Engineer: The target is Cupin 2 conserved barrel domain protein, from Bacillota.

Target sequence: MISRGSEMFKEIKEQMRGGKGSVEITHILKQDEINGKARLIAKVSLNPGCSIGWHEHVNEEEIYYIIRGKALVDDNGEKHELNPGDASLTVGGKFHSIENIGDDVLEFVAIILLYV

Starting minibinder: QAASRRRRRRRSSFRSRRRLARLVAEAQEGRPELLELLRKGEMKISEAYQIAQKEYERMREEGFSTEDITEVLRIYSRPLEKLERGV

Modelled complex:
């Protein structure tokens, strides 16, 4: 199957995980289109100063892959600046957050892989 | 060996363990009230996460380890994750 960027489902969440501002989630694939052990394959967009708050993954892991802008990722208590081409992996039992610390839109791919 | 990076290991003291136990107990006691407000629609899920975020920030400023912080926050966050995963 082919997923066309102009047809992808988009949603906006406010103060996601207690973060700041709005988060745009563009579902590259919808959950019912994913046949493997994943529950999220999306492009996420944050305007400057917006964030996804500190949260845990349980029986799953999440990958952030930065495609545009500058992120501050708090990886289970360690803060790292990520640029385009950088990635983070947060494994089950760990917490993380992400904030746009740049002056342009932050875009990243988010993938959640299920352990079961 | 060059110690250019000092691990800030706060020695776990008897007082620190007591304080952590109190924070855990307070979170456990507050959880049912929080969930009831969410069930009634009197609180948004984002507001519940903001309470957890403020607690995270406070505990970090006070020098708690990541392990201690996650022990407290997990009490709030796990029920919230169940509510939010419905997409």
């Amino acid at each position: 199957m082919i997923s066309r960027g102009s047809e992808m489902f988009k949603e906006i969440k406010e103060q996601m995980r207690g973060g700041k501002g709005s988060v745009e989630i563009t579902h590259i694939l919808k959950q019912d289109e994913i046949n493997g052990k994943a529950r999220l394959i999306a492009k996420v967009s944050l305007n400057p100063g917006c964030s996804i708050g500190w949260h845990e993954h349980v029986n799953e892991e999440e990958i952030y892959y930065i495609i545009r802008g500058k992120a501050l990722v708090d990886d289970n208590g360690e803060k790292h600046e990520l640029n385009p081409g950088d990635a983070s992996l947060t494994v089950g039992g760990k917490f993380h957050s992400i904030e746009n610390i740049g002056d342009d839109v932050l875009e990243f791919v988010a993938i959640i892989l299920l352990y079961v | 060996q060059a110690a250019s990076r000092r691990r800030r290991r706060r020695r776990s003291s008897f007082r620190s363990r007591r304080r952590l136990a109190r924070l855990v107990a307070e979170a456990q006691e507050g959880r049912p009230e929080l969930l009831e407000l969410l069930r009634k629609g009197e609180m948004k899920i984002s507001e519940a996460y903001q309470i957890a975020q403020k607690e995270y920030e406070r505990m970090r400023e006070e020098g708690f380890s990541t392990e201690d912080i996650t022990e407290v926050l997990r009490i709030y966050s796990r029920p919230l994750e169940k509510l939010e995963r419905g997409v």

Analyst: All structures and binding effects here are computed predictions rather than laboratory measurements.

Engineer: What do Q50F and R74Q do in the first trial?

Analyst: Predicted binding is far weaker, so the starting design remains the running best. In the binder, Gln50 on helix 2 rests against target Gly18. Arg74 on helix 3 forms a salt bridge with target Glu56, lies against target Phe95 and hydrogen-bonds to the backbone of target Gly93. Glutamine lacks arginine's charge and reach, a plausible cost, but the variant cannot be placed reliably and neither replacement is isolated.

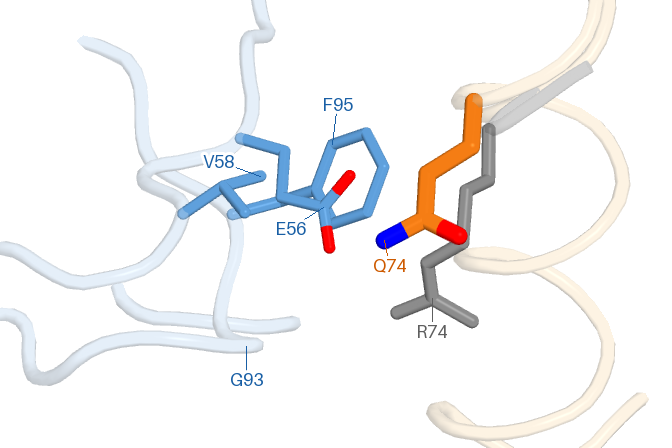
R74Q overlaid on the earlier pose near target Glu56, Gly93 and Phe95, with the old side chain gray, the new one orange and target residues blue. Each close-up shows one of several predicted models, with close polar atoms joined by dashes; some don't hold up in repeat predictions, and the text doesn't count them.

Engineer: What about S46T with R78Y?

Analyst: The pair scores far below the running best and is dropped. Binder Ser46 on helix 2 touches target Gln15, while binder Arg78 on helix 3 pairs with target Glu56. Threonine adds a methyl group, and tyrosine removes a positive charge facing that acid. The lost charge may matter, though there is no dependable pose to check.

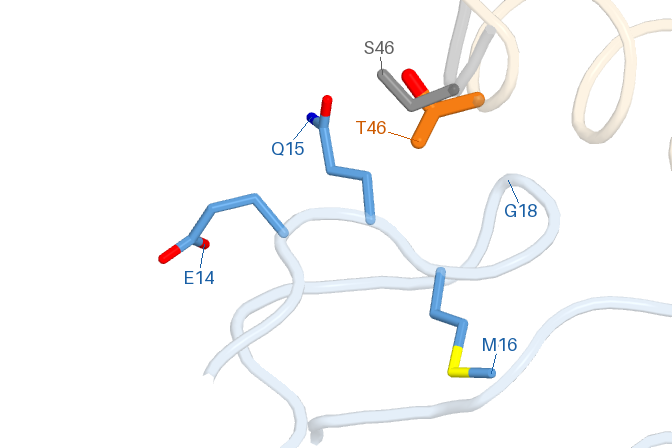
S46T overlaid on the earlier pose near target Glu14, Gln15, Met16 and Gly18.

Engineer: How do S77N and E84H, both on helix 3, fare?

Analyst: Predicted affinity is much lower, and neither is kept. Binder Ser77 only grazes target Glu56 and Phe95, whereas binder Glu84 forms a salt bridge with target Arg17. Histidine gives up that negative charge, and asparagine needs more room than serine. Either could contribute, but the new contacts are uncertain.

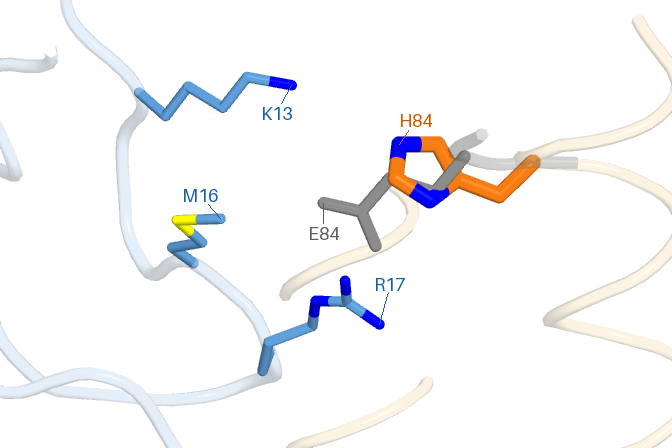
E84H overlaid on the earlier pose near target Lys13, Met16 and Arg17.

Engineer: And T66I with T70V, on the same helix?

Analyst: Predicted binding is stronger, making this the running best. Binder Thr66 touches target Asn76 and hydrogen-bonds to its backbone. Isoleucine trades that bond for broader contact with target Trp54, Asn76 and Gly77. Binder Val70 meets target Phe95 as threonine does, and binder Arg60 gains contact with target Gly77. More nonpolar surface against the tryptophan may explain the gain, though the credit belongs to the pair.

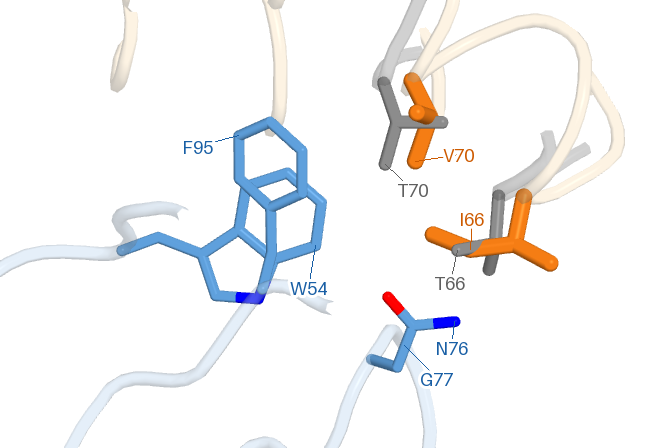
T66I and T70V with target Trp54, Asn76, Gly77 and Phe95.

Engineer: What happens with L73F and E81P?

Analyst: They are predicted to be strongly deleterious and are discarded. On binder helix 3, Leu73 nestles against target Trp54 and Phe95, and Glu81 makes a salt bridge to target Arg17. Phenylalanine might crowd the aromatic patch, and proline tends to disrupt helices. Without a trustworthy pose, both explanations remain inferences.

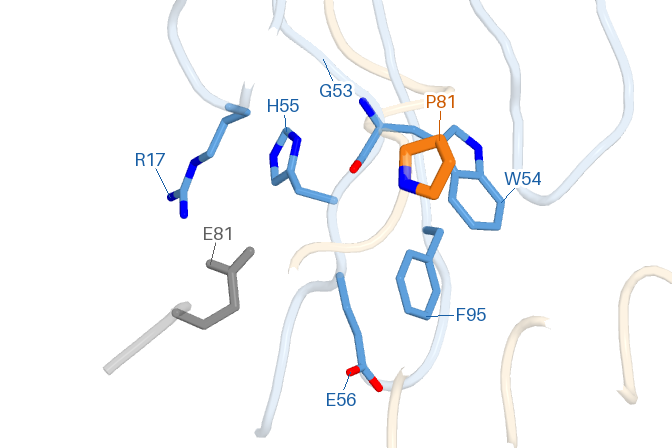
E81P overlaid on the earlier pose near target Arg17, Trp54, Glu56 and Phe95.

Engineer: How about E81M and E84F?

Analyst: This variant scores far below the running best, which stands. Binder Glu81 pairs with target Arg17, while binder Glu84 now only brushes target Lys13, Met16 and Arg17. Two large hydrophobic side chains may suit this basic patch poorly, but no reliable placement emerges to show it.

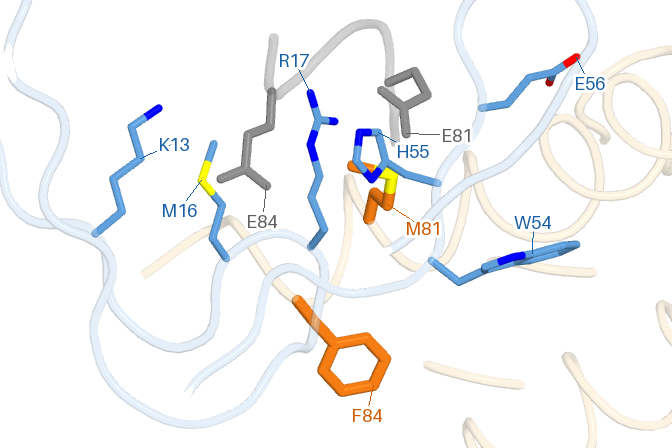
E81M and E84F overlaid on the earlier pose near target Lys13, Met16 and Arg17.

Engineer: What do G30R and Q53N give?

Analyst: Predicted affinity is higher, and both join the running best. Binder position 30, on helix 1, has no lasting target contact with either residue. On helix 2, binder Gln53 hydrogen-bonds to the backbone of target Trp54. The shorter asparagine keeps that bond, adds one to the backbone of target Arg17, and settles against target Gly53 and Trp54. That closer fit is the likelier cause, although an indirect effect of G30R is possible.

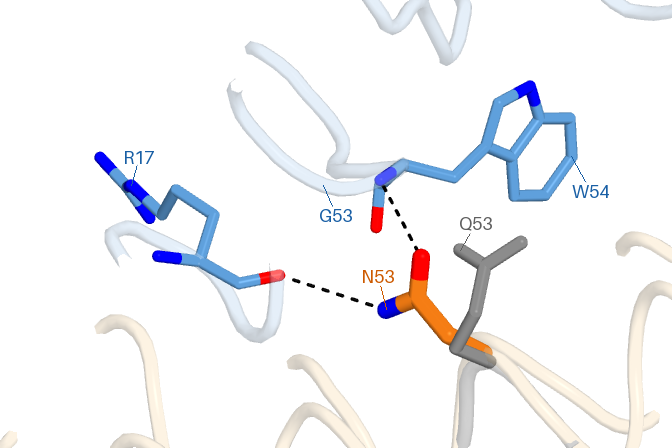
Q53N with target Arg17, Gly53 and Trp54.

Engineer: And Q50R together with I69N?

Analyst: Predicted binding is weaker, so both are left behind. Binder Gln50 sits against target Gly18, which arginine hardly contacts. Binder Ile69 on helix 3 leans on target Trp54, whereas asparagine makes no consistent contact. Binder Tyr56 also loses its packing against target Asp74. Looser packing, including less nonpolar cover for the tryptophan, probably contributes.

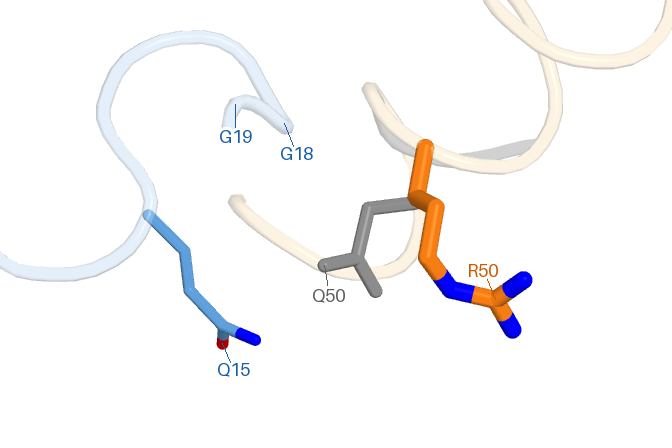
Q50R with target Gln15, Gly18 and Gly19.

Engineer: What is the effect of V70S and E81A?

Analyst: The pair is predicted to be neutral and is not adopted. At binder position 70, serine retains valine's contact with target Phe95. Binder Glu81 lies against target Val58 in the running best, with no salt bridge, and alanine just skims target Arg17. Neither a hydrophobic residue at 70 nor an acid at 81 appears essential here.

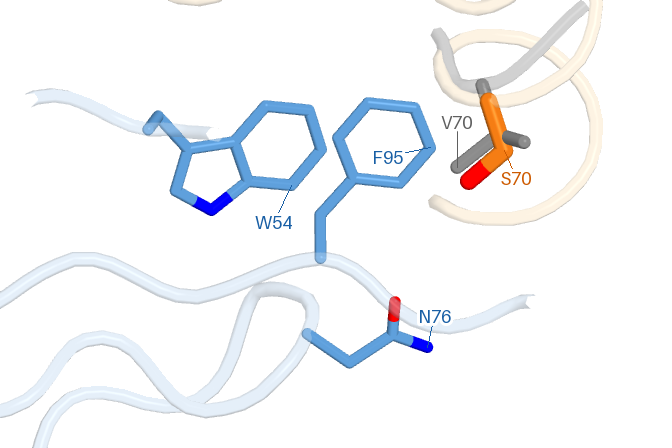
V70S with target Trp54, Asn76 and Phe95.

Engineer: How do S46R and R85S compare?

Analyst: They score below the running best and are dropped. Binder position 46 touches target Gln15 as either serine or arginine. Binder Arg85, in the terminal loop, grazes target Arg39, and serine has similarly faint contact with target Lys13, Arg17 and Arg39. These contacts do not explain the decline.

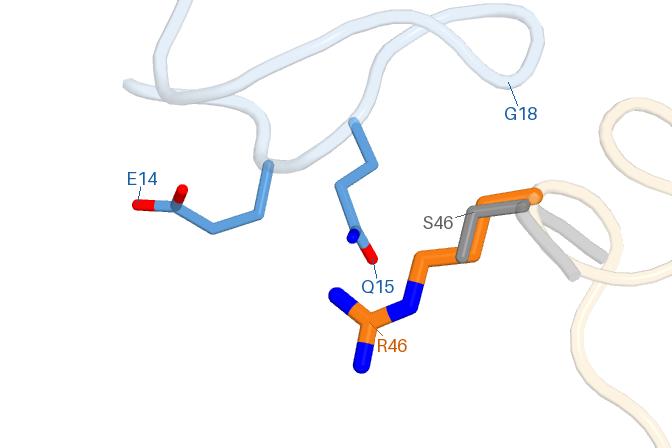
S46R with target Glu14, Gln15 and Gly18.

Engineer: What about N53Q and Y56M on helix 2?

Analyst: Predicted affinity is far lower, so the binder keeps Asn53 and Tyr56. Glutamine loses asparagine's backbone bonds to target Arg17 and Trp54 and scarcely meets the surface. Methionine still touches target Trp54 but, lacking tyrosine's hydroxyl, loses the hydrogen bond to target Asp74, along with the packing there. Binder Arg60 also loses a bond to the backbone of target Gly77. Together, the replacements appear to dismantle a polar network.

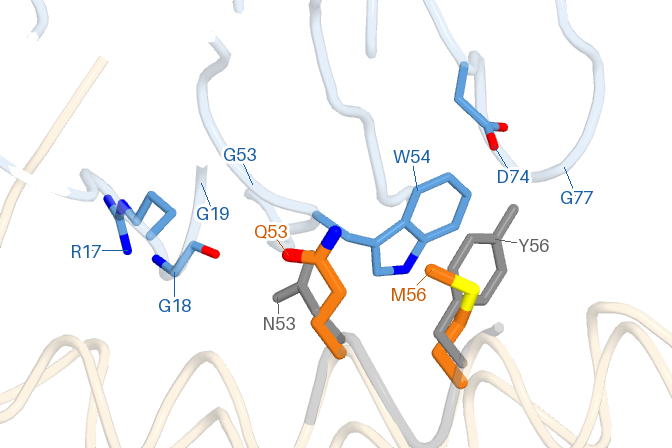
N53Q and Y56M with target Arg17, Gly53, Trp54, Asp74 and Gly77.

Engineer: What comes of V70N with L73I?

Analyst: They are predicted to be beneficial, and the running best takes both. Binder Asn70 preserves the contact with target Phe95, and its amide adds a hydrogen bond to target Asn76. Binder Ile73 stays against target Phe95 but gives up leucine's contact with target Trp54. At target Arg17, binder Glu81 gains packing while binder Tyr49 loses a hydrogen bond. The new amide bond may outweigh the losses, but neither replacement is tested alone.

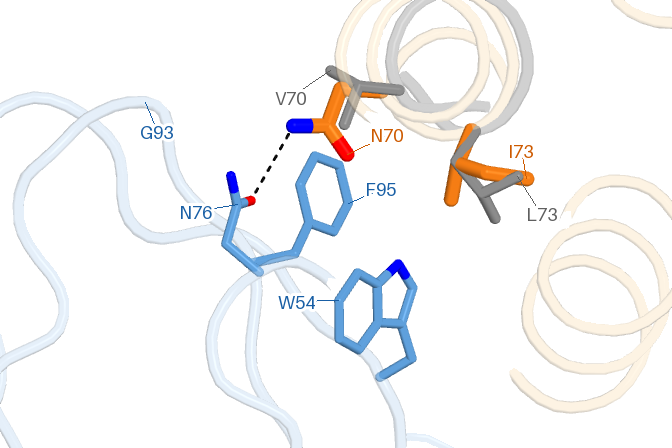
V70N and L73I with target Trp54, Asn76, Gly93 and Phe95.

Engineer: And S12N with P79E?

Analyst: Predicted binding is about the same, leaving the running best in place. Binder positions 12, on helix 1, and 79, on helix 3, have no persistent target contact before or after. Binder Asn53 loses its packing against target Gly53 with little apparent cost.

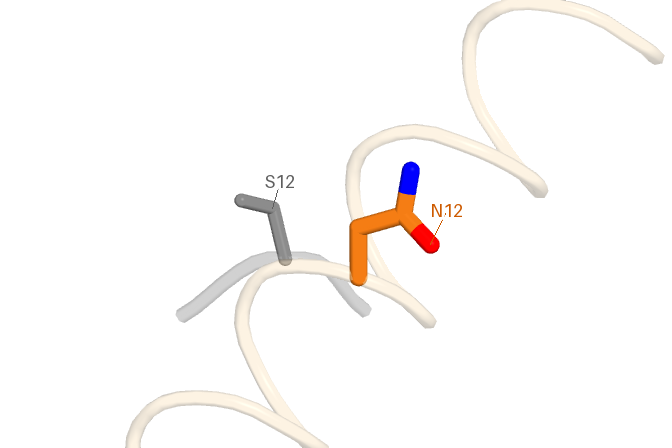
S12N, with no target residue close enough to draw.

Engineer: What do A3I and K40R do?

Analyst: They score about level with the running best and are not carried forward. Both lie on binder helix 1, where neither the old nor the new side chains engage the target steadily. That probably explains why added bulk and an exchange of basic residues matter so little.

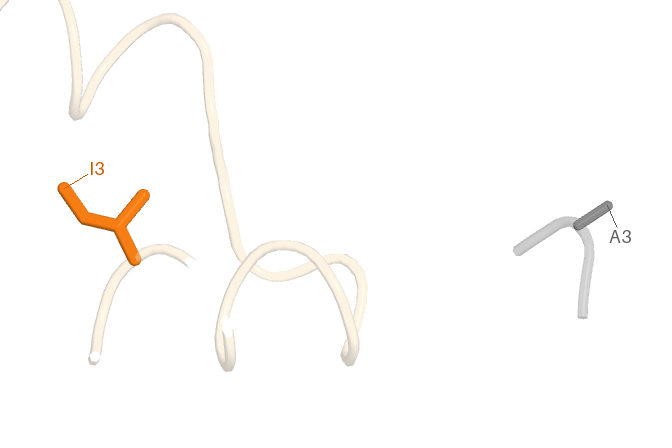
A3I with the old binder overlaid on the new pose and no target residue within drawing range.

Engineer: How about S46A and S77T?

Analyst: Predicted affinity is essentially unchanged, so both serines stay. Binder Ala46 maintains the contact with target Gln15, suggesting that the hydroxyl is dispensable. Binder Ser77 lightly touches target Glu56 and Phe95, and threonine brushes only the latter.

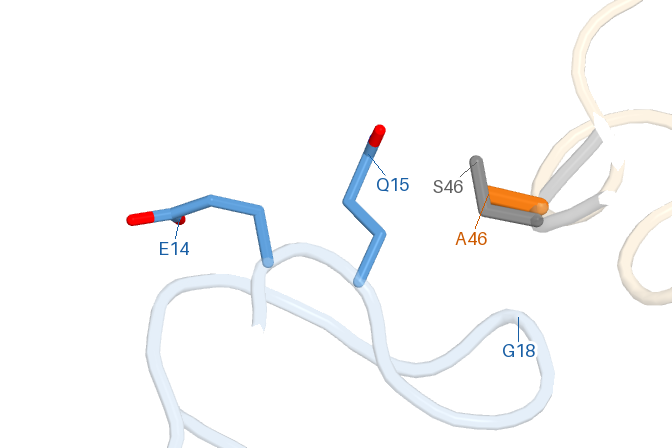
S46A with target Glu14, Gln15 and Gly18.

Engineer: What if S12N comes with F64N?

Analyst: That combination is predicted to be neutral, and the running best holds. Neither binder position 12 nor loop position 64 has sustained target contact in either form. Binder Ile66 loses contact with target Trp54, so that particular contact may not be indispensable.

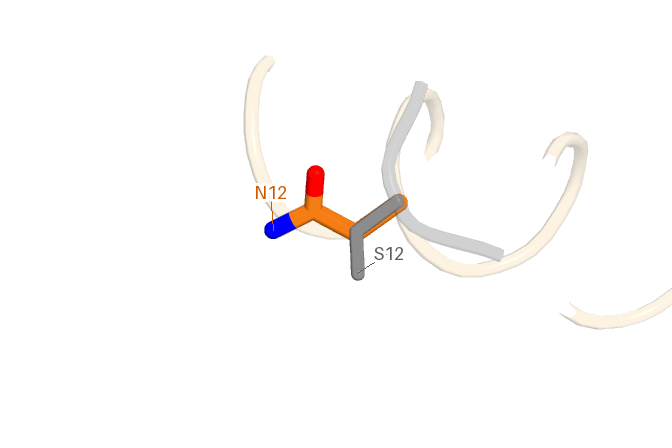
S12N, with no target residue near enough to show.

Engineer: And Y49G with V87I?

Analyst: Predicted binding is weaker, and neither is retained. Binder Tyr49 on helix 2 lies against target Arg17, whereas glycine only skims target Arg17 and Gly18. The binder's terminal Val87 grazes target Glu11, Lys13 and Arg39. Isoleucine instead contacts target Met16, Ile25, Leu40, Val44 and Ile52, and its backbone hydrogen-bonds to target His55. Meanwhile, binder Asn53 loses packing against target Trp54, as does binder Glu81 against target Arg17. Losing the ring and putting flexible glycine in a helix may outweigh the new tail contacts.

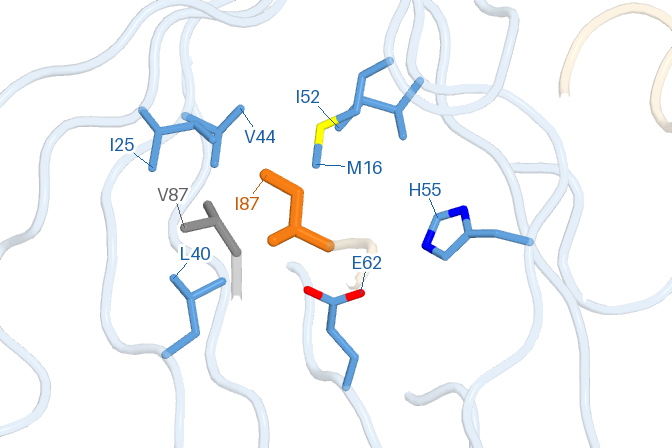
V87I with the old binder overlaid on the new pose, near target Met16, Ile25, Leu40, Val44, Ile52 and His55.

Engineer: Which design is best overall?

Analyst: The one from trial 12, carrying G30R, Q53N, T66I, T70N (by way of valine) and L73I. Its predicted binding is far stronger than the starting design's, and its interface is modelled with confidence.

Final sequence: QAASRRRRRRRSSFRSRRRLARLVAEAQERRPELLELLRKGEMKISEAYQIANKEYERMREEGFSIEDINEVIRIYSRPLEKLERGV

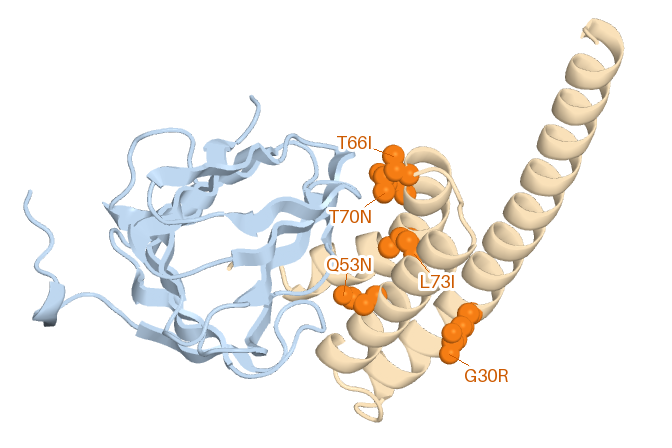
The whole final complex, with the target pale blue, the binder pale orange and side chains that differ from the start as orange spheres.

Engineer: What does this target want from a binder?

Analyst: The predictions favor helices 2 and 3 covering target Trp54 and Phe95, with polar bonds around them. On the binder, that means aliphatic side chains at 66, 69 and 73, a short amide at 53 for the target backbone, tyrosine at 56 for target Asp74, and asparagine at 70 for target Asn76, although 70 accepts several small residues.

The favored design also keeps binder Arg74 and Arg78 facing target Glu56, and binder Arg60 facing target Asp74. Binder Gln50 rests on target Gly18, while binder Tyr49, Glu81 and Glu84 surround target Arg17. Alanine appears tolerated at binder positions 46 and 81.

The predictions argue against removing the arginines at 74 and 78, putting proline or glycine into the contacting helices, or placing bulky hydrophobic residues at 81 and 84. Because every trial pairs two replacements, these preferences for single positions remain inferences.